Substitutions in a minibinder against an AraC family transcriptional regulator

The target was an AraC family transcriptional regulator from Eubacteriales, possibly a single domain of it.

Target sequence: MQKGACSNMDETFMKARAYLAQNYSDPELSLTDLCHYLGFSCSYFSTLFKQKTGLNYSHYITSLRLEQAARLLTDTDDTALSIGYQVGYSAPNYFSRAFKKFYGISPSRYREQNRVPTV

Starting binder sequence: SSFLRSIYRTFRREARGRSRRREADIASDAIVEAAEEEGVQDERLLNALILIADRDPEGFIRLLARAA

The two are predicted to dock like this:
Amino acid sequence: MQKGACSNMDETFMKARAYLAQNYSDPELSLTDLCHYLGFSCSYFSTLFKQKTGLNYSHYITSLRLEQAARLLTDTDDTALSIGYQVGYSAPNYFSRAFKKFYGISPSRYREQNRVPTV
Amino acid sequence: SSFLRSIYRTFRREARGRSRRREADIASDAIVEAAEEEGVQDERLLNALILIADRDPEGFIRLLARAA
Repeated sequence: MQKGACSNMDETFMKARAYLAQNYSDPELSLTDLCHYLGFSCSYFSTLFKQKTGLNYSHYITSLRLEQAARLLTDTDDTALSIGYQVGYSAPNYFSRAFKKFYGISPSRYREQNRVPTV
Repeated sequence: SSFLRSIYRTFRREARGRSRRREADIASDAIVEAAEEEGVQDERLLNALILIADRDPEGFIRLLARAA
């Protein structure tokens, strides 16, 4: 029975992470959506989320989106504009600024530095 | 306009050297960087410029050059 209580919170957190991993590409995704999915009030869950992850929701979703963007820049020939939309940014200048803040360089510079020229 | 001249100056600086980036990407970077330097916060304008630069980078660069 004690294991059930600890397992329940760990399970809740696994569900939270899975939900965000599946939905980060939706620019309308919000903490409210996550809280509704899990059945918690947002005031309660926002504190718990930061305690468990070390990040508030905004930072967590930003990291998830921009780490995926970096993978797409390396793995595909998609334009930086297309990649921003794919990872959940609603506007290209928001993506470009967020990416540069997170990685220190623009998306196109990141691709240039992290891909080996083929010929 | 001061903003368009700033974009062109930034574009020229970023296009120099041995970069192998597409012109559309260099232009997009220049728009974002110039907006930061000039304090331009008009999201609709910035997004429109980025879309124009993506669709027709050569025409956009010619427009910048005439404004400079």

All structures and binding outcomes here are predictions, with no affinity measurements behind them.

The first mutant, E33Y, left computed binding about the same. Glu33, in the binder's second helix, had only grazed the target's Lys100, whereas tyrosine packed against it. The added contact brought no evident benefit, and the starting design remained the baseline.

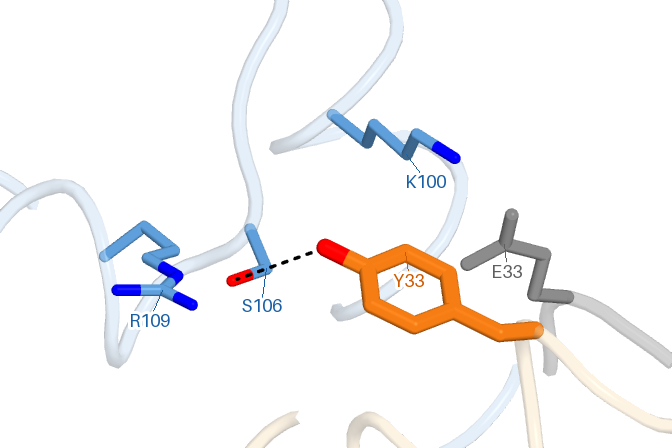
E33Y with the target's Lys100, Ser106 and Arg109, showing the old side chain in gray, the new one in orange and target residues in blue. Each close-up shows one of several predicted models, with close polar atoms joined by dashes; a bond that most other predictions lack is treated as absent in the text.

S2G also made little difference to predicted binding. Neither serine nor glycine at this position in the first helix made lasting contact with the target. The binder's Leu51 gained packing against the target's Leu81, but the mutant was not kept.

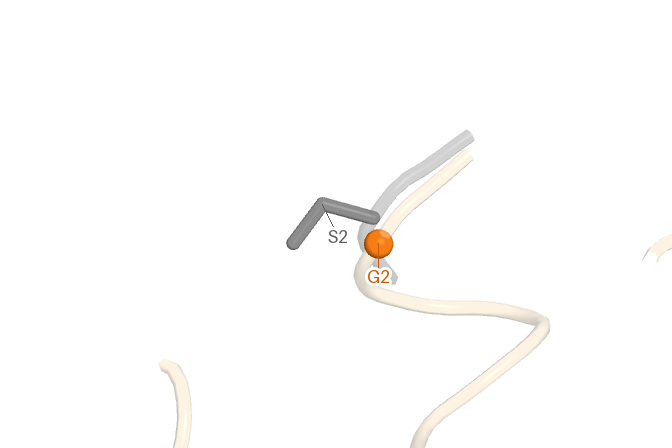
S2G, with no target residue near enough to be drawn.

With E14K and N47S together, computed binding was essentially unchanged. The first-helix substitution removed a salt bridge to the target's Arg109. In the third helix, serine preserved Asn47's packing on the target's Pro92 but lost its hydrogen bonds to Asn93. These polar contacts appeared dispensable in this setting, and the baseline stood.

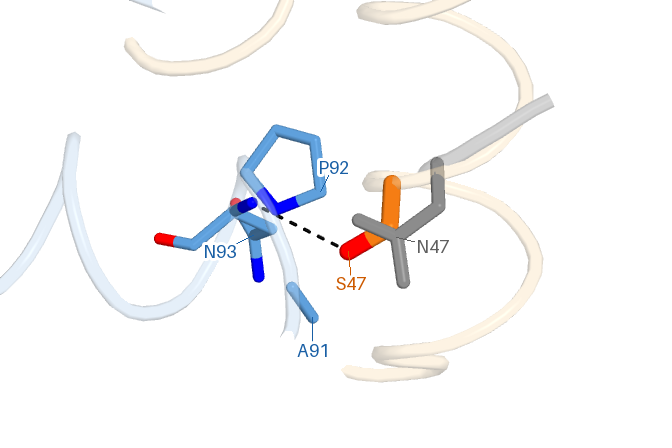
N47S beside the target's Ala91, Pro92 and Asn93.

Combining E36M with L46I was predicted to improve binding. In the second helix, Glu36 had brushed the target's Arg97 and Lys100, and methionine brushed only Arg97. In the third, isoleucine packed on the target's Asn93 just as leucine had, while the binder's Asn47 lost its hydrogen bond to that side chain. The contacts did not explain the gain, and neither substitution could be credited alone. Both entered the baseline.

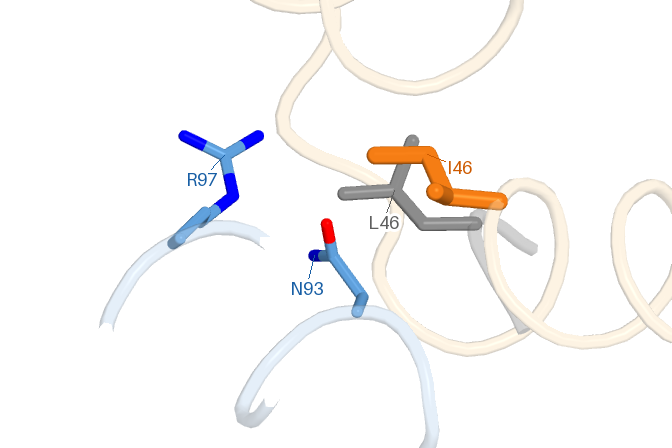
L46I with the target's Asn93 and Arg97.

E33K sent computed binding sharply down and was discarded. In the new baseline Glu33 formed a salt bridge with the target's Lys100, but the mutant could not be placed reliably on the target. Since neutral tyrosine had been tolerated earlier, repulsion between the lysines was a likelier cause than loss of the acid alone.

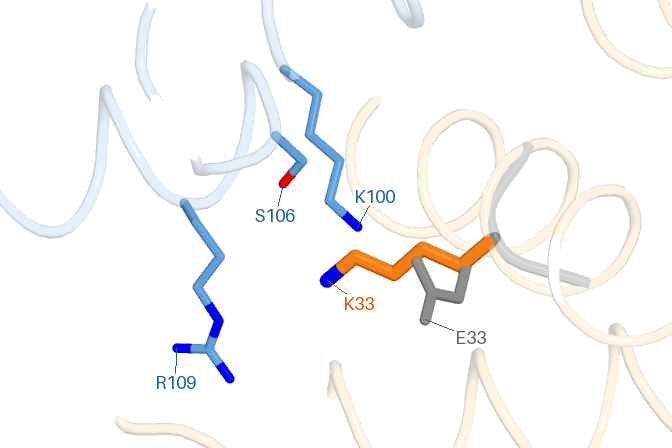
E33K overlaid near the target's Lys100, Ser106 and Arg109.

The double mutant N47L and L51E was predicted to impair binding severely. Asn47 had packed on the target's Pro92 and hydrogen-bonded to the backbone of Asn93, while Leu51 lay lightly against the target's Leu81. No dependable arrangement of the complex emerged. Leucine cannot form that side-chain hydrogen bond, and glutamate brings charge to a nonpolar surface, but the effects could not be separated. Neither substitution was retained.

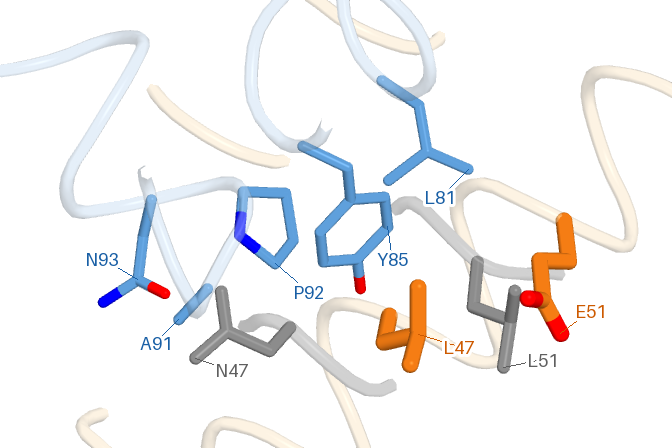
N47L and L51E with the target's Leu81, Tyr85, Pro92 and Asn93.

With S28Y, computed binding went up. Ser28, in the second helix, had made no persistent contact. Tyrosine packed against the target's Ala80, Leu81, Pro92 and Ser96 and hydrogen-bonded to the backbone of Pro92. The binder's Arg22 also gained contacts with the target's Asp77 and Thr79. The ring probably filled a vacant, largely nonpolar hollow while its hydroxyl found a polar partner. Tyr28 joined the baseline.

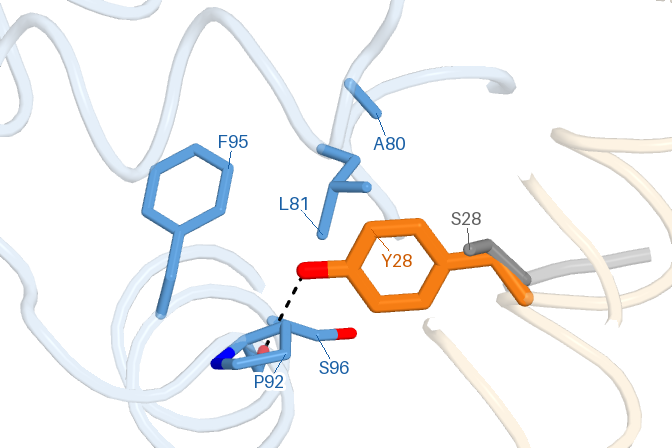
S28Y among the target's Ala80, Leu81, Pro92, Phe95 and Ser96.

E43Q caused a large fall in predicted binding and was dropped. Glutamine kept the hydrogen bond from this third-helix position to the target's Asn93 but lost the salt bridge to Arg97. The binder's Arg22, Asp25 and Ile46 also lost contacts, although Ile50 gained one. Because the side chains are so similar in size, the negative charge seemed to matter, perhaps by steadying the whole interface.

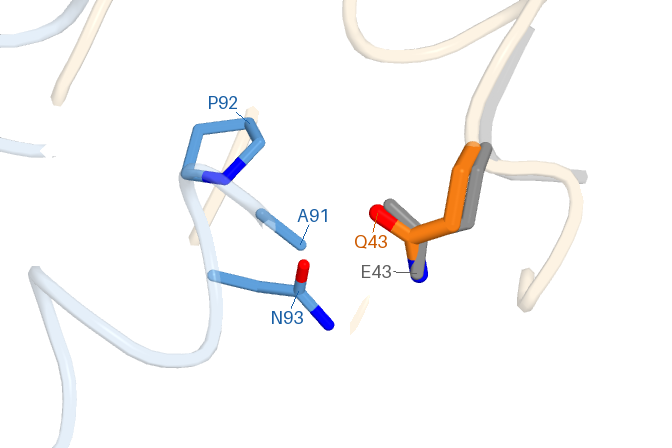
E43Q overlaid beside the target's Ala91, Pro92 and Asn93.

R21E was predicted to improve binding. Arg21, in the loop between the first and second helices, had hydrogen-bonded to the target's Ser108 and packed against Ser108 and the like-charged Arg109. Glutamate made no sustained contact. The binder's Arg18 took over at Ser108 and Arg109, while its Ser19 and Arg20 lost hydrogen bonds to the target's Glu112. A less positive, rearranged loop may have suited this surface better, although an arginine still lay near Arg109. This mutant became the baseline.

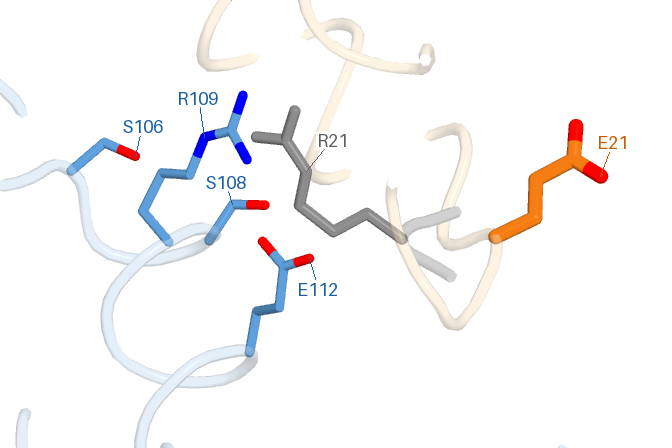
R21E with the target's Ser106, Ser108, Arg109 and Glu112.

Computed binding dropped steeply when D25L and V32H were combined in the second helix. Asp25 had formed a hydrogen bond to the backbone of the target's Ala80 and a salt bridge to Arg111, and Val32 had packed on Ser96. The mutant's position on the target was uncertain. Leucine could not replace those polar contacts, and histidine may have been too bulky, so either could have been responsible. Both were discarded.

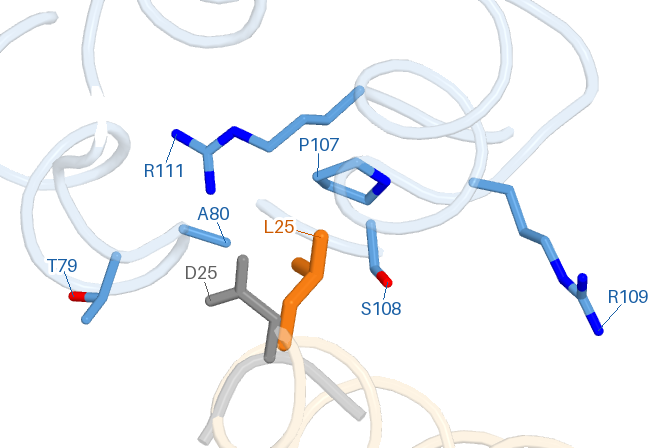
D25L overlaid near the target's Thr79, Ala80, Ser108 and Arg111.

Y28I was predicted to impair binding greatly and was not kept. The binder adopted a different orientation, with isoleucine against the target's Arg97 and no longer in the hollow beside Leu81 and Pro92. Nonpolar character alone seemed insufficient, since isoleucine lacks tyrosine's reach, flat ring and hydroxyl.

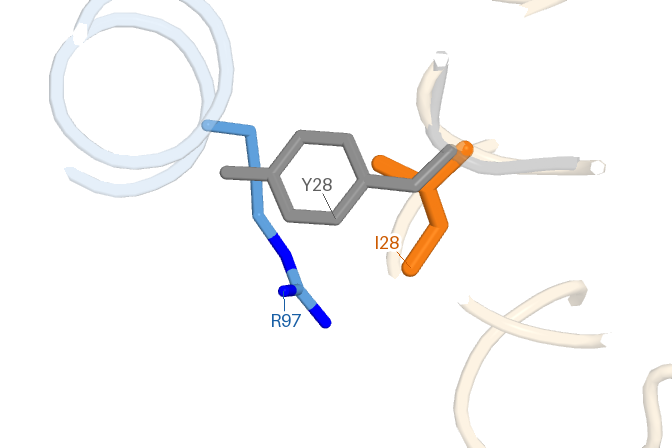
Y28I overlaid beside the target's Arg97.

For E14L, computed binding held roughly level, and the baseline stayed as it was. Leucine gave up the salt bridge to the target's Arg109 and made no stable contact in its place. As the earlier lysine mutant had suggested, this ion pair appeared to contribute little.

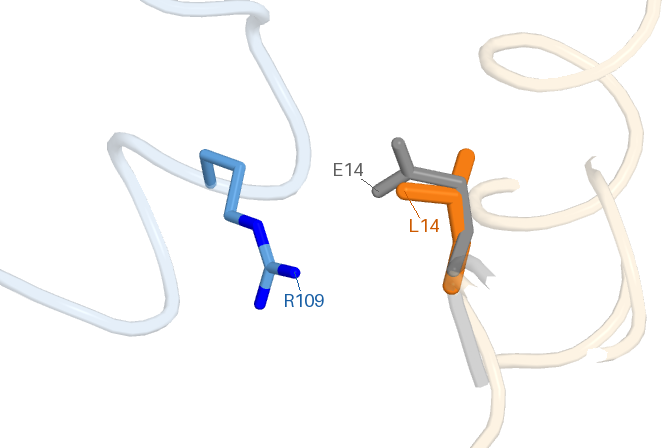
E14L near the target's Arg109.

V32Y brought computed binding far down and was set aside. Valine had packed only on the target's Ser96, whereas tyrosine also reached Asn93 and Arg97. The binder's Tyr28 and Asn47 gained contacts, but its Glu43, Ile46 and Ile50 all lost theirs with Asn93. The larger ring probably disturbed the seating of the third helix.

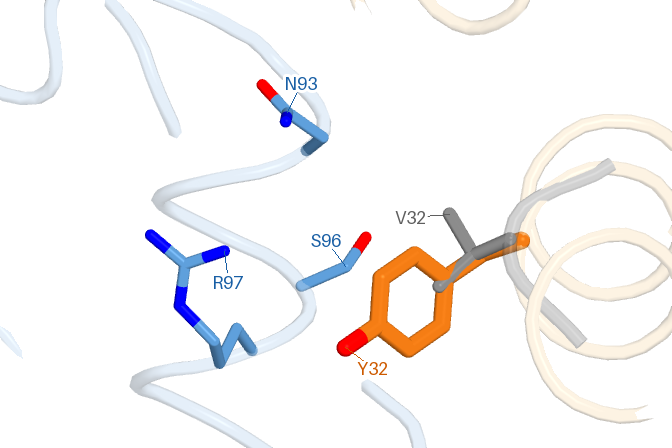
V32Y with the target's Asn93, Ser96 and Arg97.

A large loss of predicted binding followed N47H, which was also dropped. Histidine still packed on the target's Pro92, but traded the hydrogen bond to the Asn93 backbone for one to Tyr85, and the binder's Leu51 lost its packing on Tyr85. Serine had lacked the backbone bond without evident harm in an earlier double mutant, so the ring's bulk was the more plausible problem.

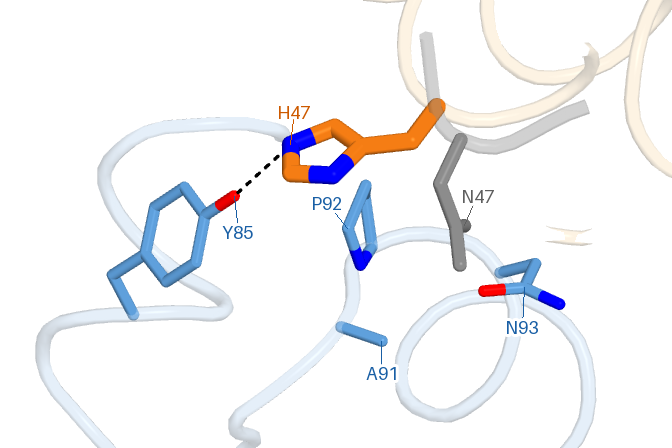
N47H with the target's Tyr85, Ala91, Pro92 and Asn93.

A35D was predicted to weaken binding considerably, leaving the baseline in place. Ala35, in the second helix, had scarcely reached the target's Arg97, and aspartate formed a salt bridge with it. The new contact did not account for the loss. There may have been little room here, and aspartate also favors helices less than alanine does.

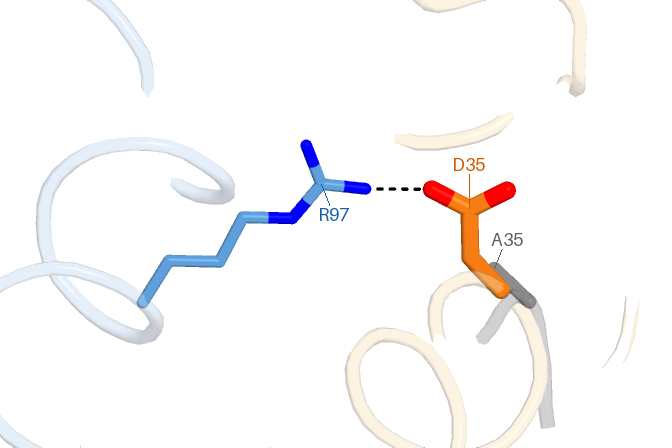
A35D beside the target's Arg97.

R22F had no appreciable effect on computed binding and was not adopted. Phenylalanine kept this loop position's packing on the target's Arg111 but lost the salt bridge and backbone hydrogen bond to Asp77, which now lay near the binder's like-charged Glu21. Relief of the repulsion between Arg22 and Arg111 may have offset these costs.

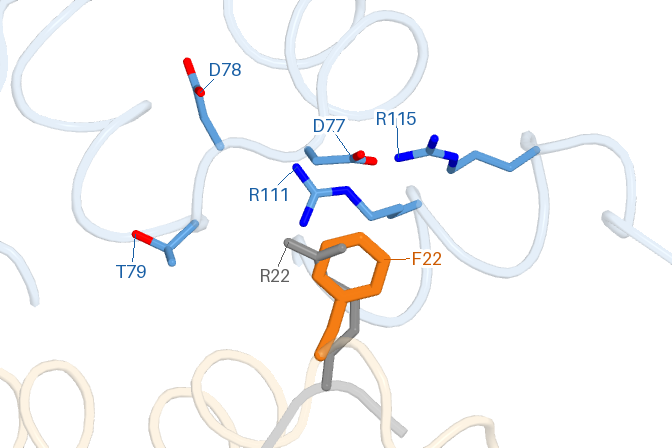
R22F with the target's Asp77, Thr79 and Arg111.

With A35L, computed binding went down sharply, and alanine was retained. Leucine made only glancing contact with the target's Asn93 and Arg97. The binder's Asn47 gained a hydrogen bond to Asn93, but Glu43 lost its own, and Leu51 came away from the target's Tyr85. That both an acidic and a nonpolar replacement fared poorly pointed to a need for a small side chain.

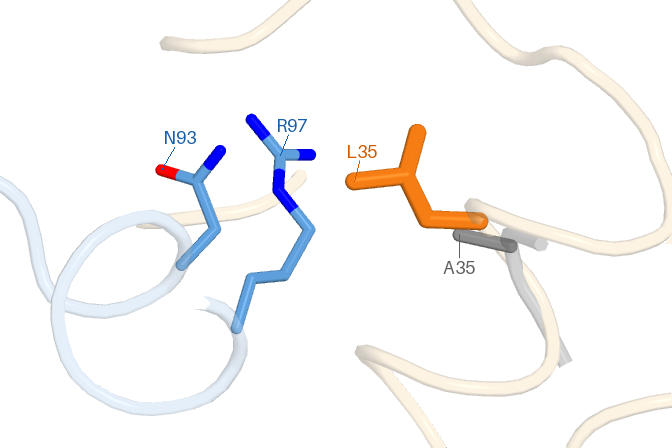
A35L with the target's Asn93 and Arg97.

D29N left predicted binding much as before and was not carried forward. Asp29, in the second helix, had hydrogen-bonded to the target's Ser106 and Ser108, whereas asparagine merely packed on Ser106. Neither the charge nor those bonds seemed essential.

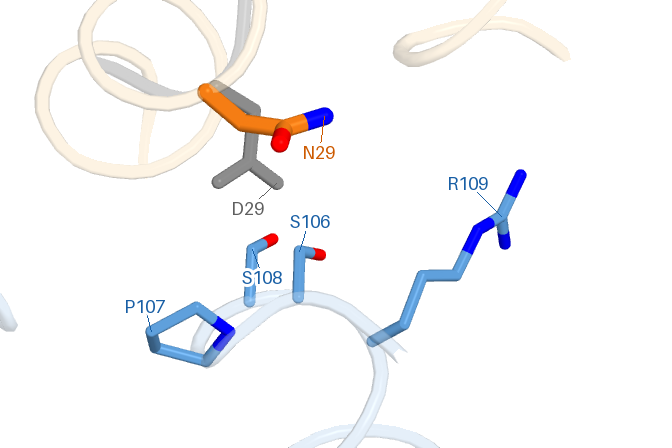
D29N with the target's Ser106, Ser108 and Arg109.

The best design overall carried R21E, S28Y, E36M and L46I. It was predicted to bind far better than the starting design, with a confidently modelled interface.

Final binder sequence: SSFLRSIYRTFRREARGRSREREADIAYDAIVEAAMEEGVQDERLINALILIADRDPEGFIRLLARAA

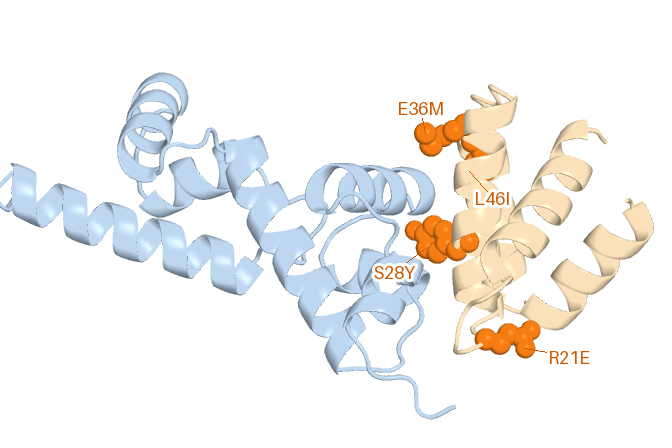
The whole final complex, with the target in pale blue, the binder in pale orange and the side chains that differ from the start as orange spheres.

The predictions favored an interface built on the binder's second and third helices. Tyrosine suited position 28, filling the hollow formed by the target's Ala80, Leu81, Pro92 and Ser96. Nearby, the binder's Ile46, Ile50 and Leu51 supplied nonpolar packing across the target's Asn93, Pro92, Leu81 and Tyr85. An acid was favored at position 43, near the target's Asn93 and Arg97, and glutamate was preferred to arginine at loop position 21. Asp25, paired with the target's Arg111, appeared worth keeping, though it was never changed alone, and Met36 and Ile46 were supported only as a pair.

The predictions also favored compact side chains at binder positions 32, 35 and 47, namely valine, alanine and asparagine, with serine apparently tolerated at 47. They argued against added bulk at those sites, an acid at 35, isoleucine at 28 and a positive charge at 33 facing the target's Lys100. Positions 2, 14, 22 and 29 tolerated the substitutions tried.